User: The target is the CdiI immunity protein domain-containing protein from Alcaligenes.

Target sequence: MPLSPANPELSSQEQHALWSNELLEQYGWQFQGETPFAVPLSSLPLLDELFKFVNETIKDSFDRSLFCWTDLKQDSKGLTAWYLGVEDYDEVLEPYIESLSTKALAQSDAVESPPSE

Starting minibinder: NFPRTEEELEEFLRRLQELYIDMAIRAIERREAKSERDMEAAGGASEEVRRLDAEKLEREAREVMAIAESLFQANEARIEAEFAKRQAAQ

In silico complex, binder last:
């Protein structure tokens, strides 16, 4: 039975913690220790997509050993995801991260009153 | 190619450490470039905003260097263990 991040019996904070831990375990090679997921619960699916994209993009084991997320956060300006990694992947990772940041902002507008724009 | 002698191992680890430092420097430069682009998009920034941003970027640079060092140390330990394992098998 798959673990569900959308278990309605849990508070939003509990759901966030469970889903975040599942992502840390599933994509463990991308992390050096615990990196906080300073994003709202609604953005965890976007982090899931990001970690999956990196998992599918960086296949070389040496390149993987050089990669890790250094900061993962979201604020009113969008989703920010900083990393260490081999230069060759920047050209595909940076635009992908930017596209997810745009989606994160659009989700915030759909759930809450949009900011003054 | 995995090192087969202690001399080769020392050189491999030295080059690996240099690689982590180079990656950290590039990561720091990316943050600096984004900060500059964001300020341009906003129509510029005051001297005080630029000063506060520089302090933030310097703090973040120290954090990136620390993470890179930790990552290197973890890989160093793993590589040394693999070297020892191969030496014992031969």
């Amino acid at each position: 039975m798959p673990l569900s991040p959308a278990n309605p019996e849990l508070s939003s904070q509990e759901q966030h913690a469970l889903w975040s831990n599942e992502l840390l375990e599933q994509y463990g090679w991308q992390f050096q220790g615990e990196t906080p997921f300073a994003v709202p619960l609604s953005s965890l699916p976007l982090l899931d997509e990001l970690f999956k994209f990196v998992n599918e993009t960086i296949k070389d084991s040496f390149d993987r050993s050089l990669f890790c997320w250094t900061d993962l956060k979201q604020d009113s300006k969008g989703l920010t995801a900083w990393y260490l990694g081999v230069e060759d992947y920047d050209e595909v990772l940076e635009p992908y991260i930017e596209s997810l940041s745009t989606k994160a902002l659009a989700q915030s507008d759909a759930v809450e009153s949009p900011p003054s724009e | 190619n995995f090192p087969r002698t202690e001399e080769e191992l020392e050189e491999f680890l030295r080059r690996l450490q240099e690689l982590y430092i180079d990656m950290a420097i590039r990561a720091i430069e990316r943050r600096e470039a984004k900060s500059e682009r964001d300020m341009e998009a906003a129509g510029g920034a005051s001297e005080e905003v630029r000063r506060l941003d520089a302090e933030k970027l310097e703090r973040e640079a120290r954090e990136v260097m620390a993470i890179a060092e930790s990552l290197f140390q973890a890989n160093e330990a793993r590589i040394e263990a693999e070297f020892a394992k191969r030496q014992a098998a031969q």

Advisor: All structures and binding effects here are computed, not measured.

User: In the first trial, does giving the binder p.Arg31Glu and p.Ala74Thr help or hurt?

Advisor: Neither, by prediction, so the starting design stays. On the binder's first helix, Glu31 loses arginine's hydrogen bond to target Thr70 but still rests against target Trp82, which may be enough. Position 74, on the second helix, makes no lasting target contact with either side chain.

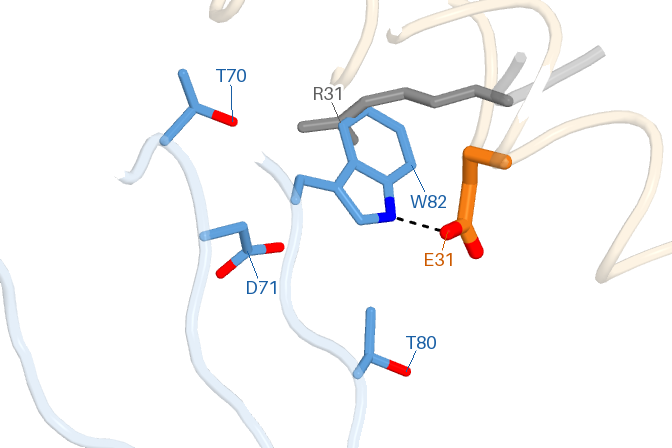
Substitution p.Arg31Glu, with the old side chain gray, the new one orange, and target Thr70, Asp71, Thr80 and Trp82 blue. Here and below, any dashes link polar atoms that lie close in one sampled model; the text follows the consensus of the predictions, so the two can differ.

User: Is p.Arg31Tyr predicted to improve on the best design so far?

Advisor: No, it is roughly equal and is not kept. Tyrosine preserves both the hydrogen bond to target Thr70 and the packing against Trp82, suggesting that this design does not need a positive charge there.

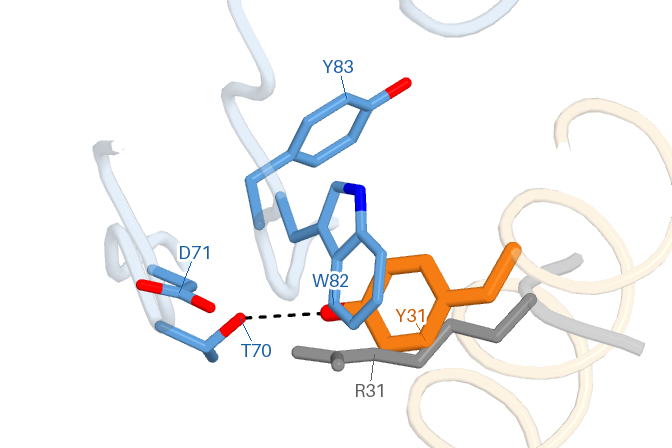
Substitution p.Arg31Tyr with target Thr70, Asp71, Trp82 and Tyr83.

User: I need a binder at least as good as the best design so far. Does p.Met23Gln with p.Ala24Gly clear that bar?

Advisor: No, it is predicted to fall short. Binder Met23 lies against target Leu66 and Gly85, whereas glutamine keeps only Leu66, and binder Arg26 loses its salt bridge to target Asp90. Position 24 grazes target Leu84 either way. A polar amide may suit this greasy patch poorly, and glycine may loosen the helix, but their effects are not separated.

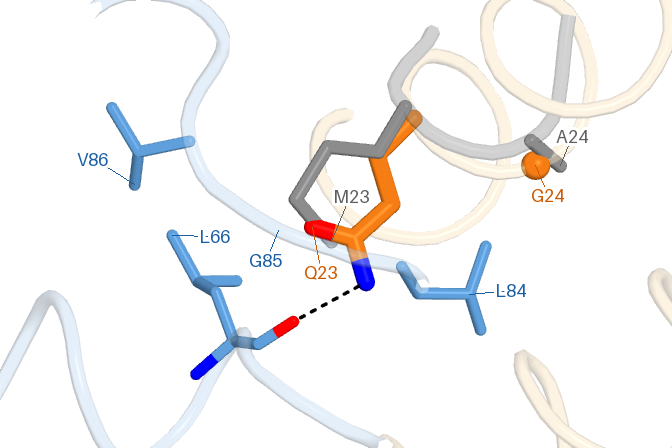
Substitutions p.Met23Gln and p.Ala24Gly with target Leu66, Leu84, Gly85 and Val86.

User: Does p.Met23Ile with p.Ala74His help or hurt?

Advisor: It helps in the prediction, and both carry forward. Binder Ile23 retains target Leu66 and Gly85 and adds Leu84, although binder Arg26 loses a hydrogen bond to the Gly85 backbone. Binder His74 now brushes target Gln32. The branched hydrophobic side chain plausibly fills the patch better, but the gain belongs to the pair.

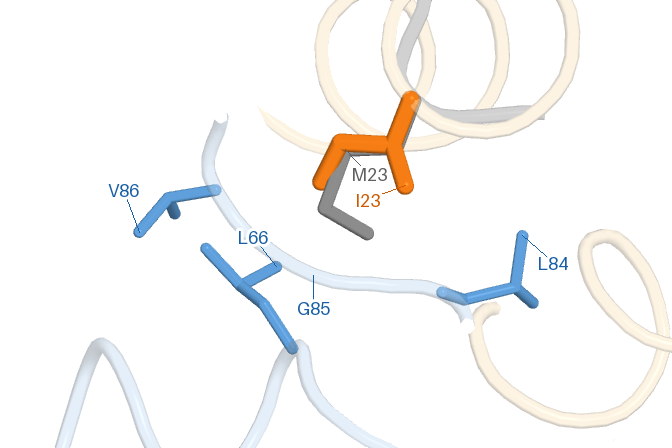
Substitution p.Met23Ile with target Leu66, Leu84, Gly85 and Val86.

User: Is p.Asp38Glu expected to be an improvement on that design?

Advisor: No, a step backward. Binder Asp38, on the first helix, has no stable target partner, while the longer glutamate forms a salt bridge with target Lys77. That added contact does not explain the decline.

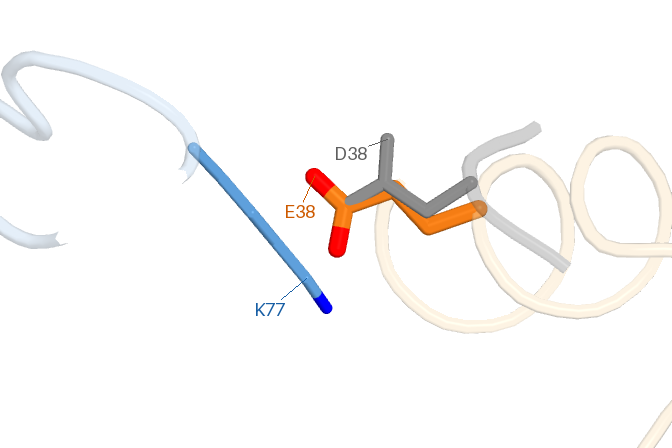
Substitution p.Asp38Glu with target Lys77.

User: Does p.Ala27Asp at least match the best design so far?

Advisor: Yes, it is predicted to surpass it, and it is kept. Binder Ala27, on the first helix, only skims target Tyr83 and Leu84. Aspartate packs against both and hydrogen-bonds to target Thr70. The closer fit and new polar partner probably outweigh a lost salt bridge between binder Arg30 and target Glu94.

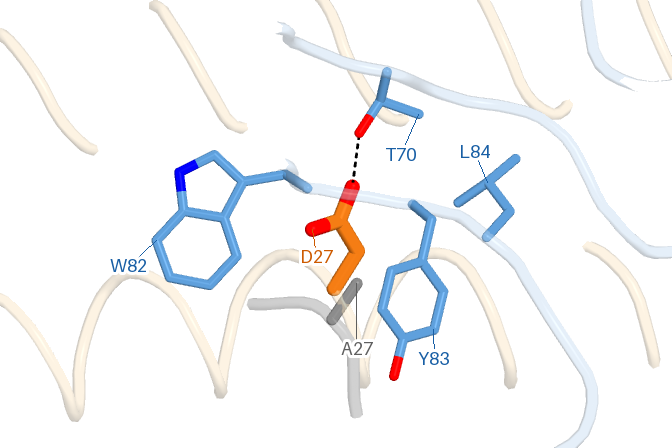
Substitution p.Ala27Asp with target Thr70, Trp82, Tyr83 and Leu84.

User: Do p.Arg26Ile and p.Asp27Val together help or hurt?

Advisor: They hurt predicted binding badly. The variant cannot be placed reliably, so its contacts are unknown. Hydrocarbon side chains could replace neither binder Arg26's salt bridge to target Asp90 nor binder Asp27's hydrogen bond to target Thr70, and either loss might matter.

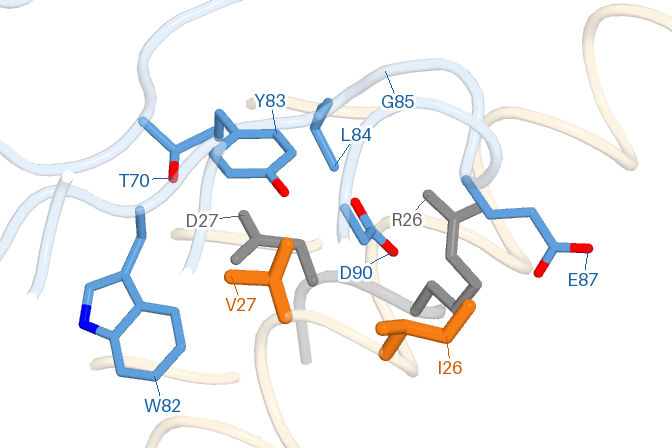
Substitutions p.Asp27Val and p.Arg26Ile with target Thr70, Tyr83, Leu84, Glu87 and Asp90.

User: Would p.Arg30Leu with p.Ile67Tyr improve on the best design so far?

Advisor: No, the prediction is a large step backward. Binder Arg30 lies against target Trp82 and Tyr83, bonds to the Tyr83 backbone and pairs with Asp90; leucine holds no steady contact. The binder sits differently, with its second-helix position 67 moving from target Thr70 to Phe62. Losing arginine's network or adding a bulky ring could be responsible.

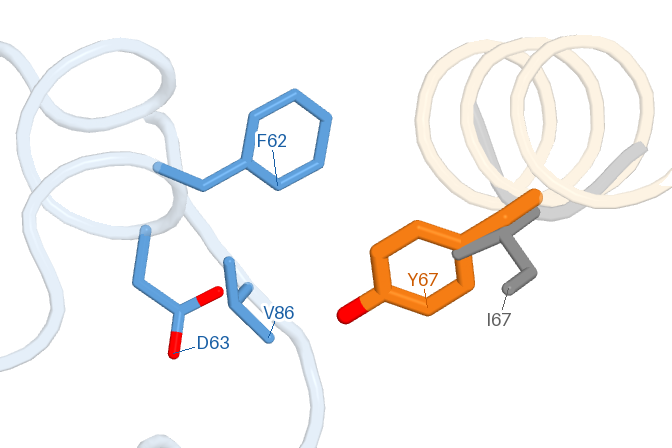
Substitution p.Ile67Tyr with target Phe62, Asp63 and Val86, the old binder overlaid on the new pose.

User: Is p.Arg26Thr with p.Ala68Leu at least as good as the best design so far?

Advisor: No, it is predicted to fall far short, and no trustworthy arrangement emerges. Threonine lacks the reach and charge that binder Arg26 offers target Glu87 and Asp90. Leucine might also crowd the spot where binder Ala68 just meets target Leu84.

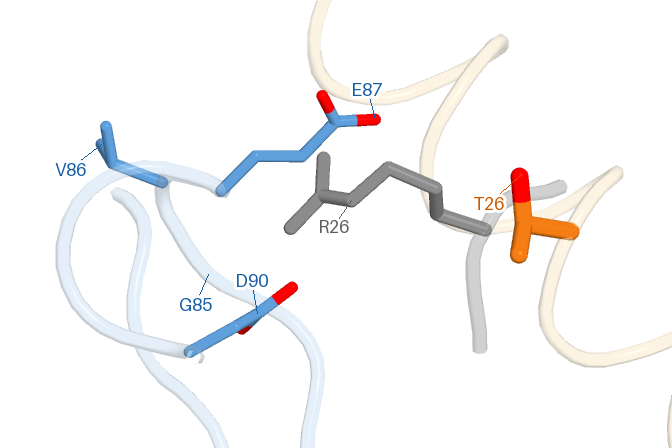
Substitution p.Arg26Thr with target Gly85, Val86, Glu87 and Asp90.

User: Does p.Asp27Pro with p.Arg30Lys help or hurt?

Advisor: It hurts, as modelled. Binder Pro27 loses the hydrogen bond to target Thr70 and most of the packing, and may distort the helix. Binder Lys30 forms salt bridges with target Asp90 and Glu94 but gives up Trp82 and Tyr83, so it preserves only part of arginine's role.

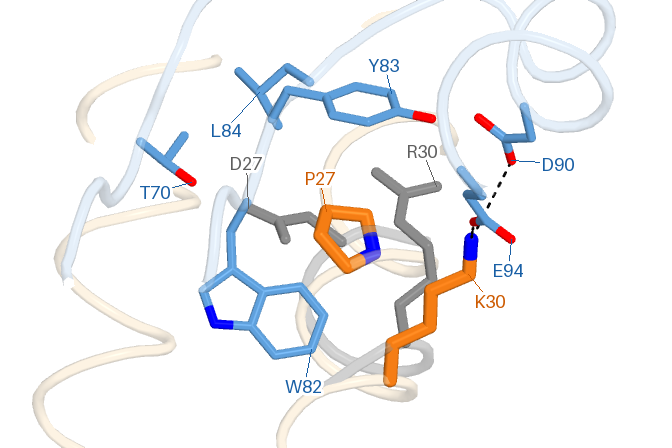
Substitutions p.Arg30Lys and p.Asp27Pro with target Thr70, Trp82, Tyr83, Asp90 and Glu94.

User: Is p.Arg31Val predicted to be an improvement?

Advisor: No, a major step backward, with no dependable placement. In the best design so far, Arg31 engages target Thr70 and Trp82 and also pairs with Asp71. Valine is shorter than the tolerated glutamate and tyrosine, and its branching suits helices poorly, so reach or shape may matter. Those earlier trials used the starting design, however, where arginine may count for less.

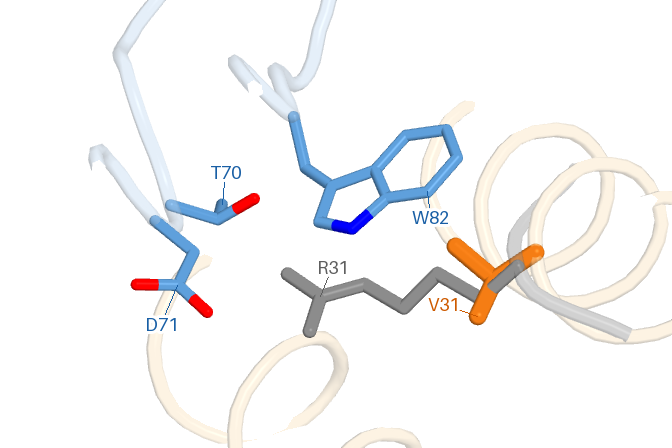
Substitution p.Arg31Val overlaid on the earlier design's pose, with target Thr70, Asp71 and Trp82.

User: With the best design so far as the bar, does p.Val64Leu plus p.Leu71Phe clear it?

Advisor: No, its predicted binding falls short. On the second helix, Phe71 keeps leucine's contacts with target Gln32 and Cys68 and adds Leu66, Phe67 and Leu84. Binder position 64 trades a glancing contact with target Leu84 for one with Trp82. The added bulk may cause the accompanying shift, in which binder Leu16 and Leu19 leave target Phe62.

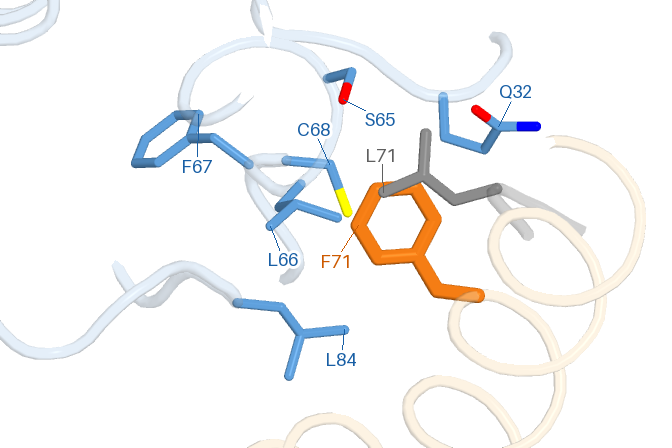
Substitution p.Leu71Phe with target Gln32, Leu66, Phe67, Cys68 and Leu84.

User: Does p.Val64Ile with p.Ile67Asp help or hurt?

Advisor: It is expected to hurt greatly, and the new contacts cannot be read with confidence. Binder Ile67 sits against target Thr70, where aspartate might bury a charge. Enlarging binder Val64 beside target Leu84 could also contribute.

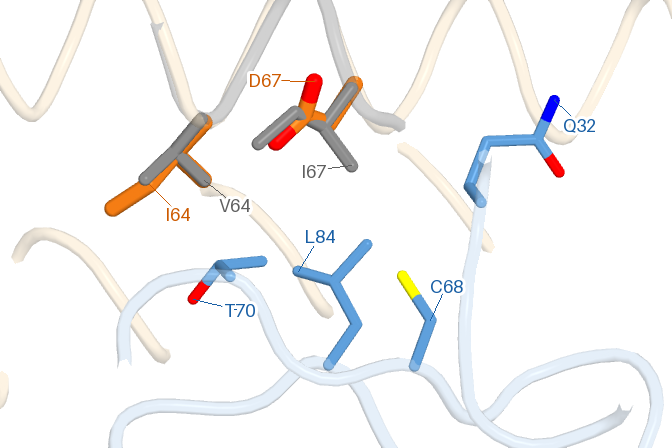
Substitutions p.Ile67Asp and p.Val64Ile overlaid on the earlier design's pose, with target Gln32, Cys68, Thr70 and Leu84.

User: Is p.Ala68Ile with p.His74Glu a predicted improvement?

Advisor: No, it is far worse. Binder Ile68 packs against target Leu84, which alanine only grazes, and position 74 still brushes target Gln32. Crowding or the new negative charge might be costly, but the contacts do not explain so large a drop.

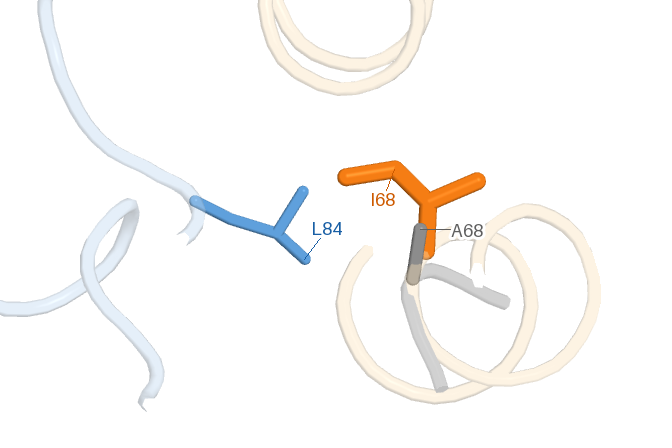
Substitution p.Ala68Ile with target Leu84.

User: Does p.Ile23Gln measure up to the best design so far?

Advisor: No, it is computed to fall short. Glutamine still contacts target Leu84 but exchanges packing against Leu66 for a hydrogen bond to its backbone. Binder Leu71 and Asn75 also lose contacts with target Cys68 and Ser65, respectively. This single substitution suggests that position 23 prefers a hydrophobic side chain.

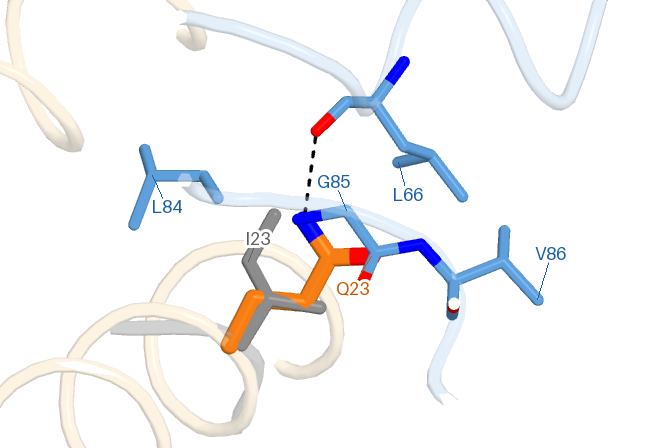
Substitution p.Ile23Gln with target Leu66, Leu84, Gly85 and Val86.

User: Does p.Tyr20Ile with p.His74Ala help or hurt?

Advisor: It helps predicted binding, and both are kept. On the first helix, Ile20 gives up tyrosine's hydrogen bond to the target Ser65 backbone but stays against Leu66. Binder Ala74, like histidine, only skims target Gln32. Binder Leu19 and Leu71 now reach target Leu66, the latter leaving Cys68, and binder Asn75 gains another hydrogen bond to target Ser65. Smaller side chains may let the helices settle, though neither substitution is tested alone.

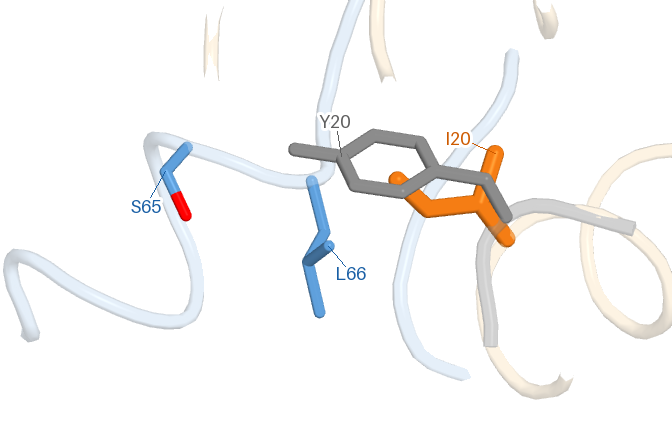
Substitution p.Tyr20Ile with target Ser65 and Leu66.

User: Which design ranks best overall?

Advisor: The one carrying p.Tyr20Ile, p.Met23Ile and p.Ala27Asp, with position 74 back to alanine. It is predicted to be far better than the start, with a confidently modelled interface.

Its sequence: NFPRTEEELEEFLRRLQELIIDIAIRDIERREAKSERDMEAAGGASEEVRRLDAEKLEREAREVMAIAESLFQANEARIEAEFAKRQAAQ

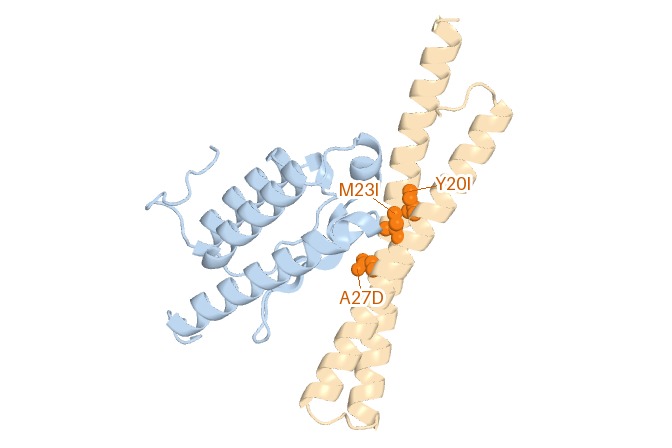
The whole final complex, with the target pale blue, the binder pale orange and side chains differing from the start as orange spheres.

User: What does this target want from a binder?

Advisor: The predictions favor a first helix with a hydrophobic stretch followed by a charged one. Binder Leu16, Leu19, Ile20 and Ile23 cover target Phe62, Leu66 and Leu84. Binder Asp27 hydrogen-bonds to target Thr70, arginines at 26 and 30 pair with target Asp90, and a long side chain at 31 reaches target Trp82. On the second helix, aliphatic Ile67 and Leu71 supply packing, while polar Ser70 and Asn75 bond to target Gln32 and Ser65.

They disfavor glutamine at binder position 23, valine at 31 and glutamate at 38. Paired substitutions also caution against replacing Arg26, Asp27, Arg30 or Ile67, or enlarging positions 64, 68 and 71, even when the extra bulk adds contacts.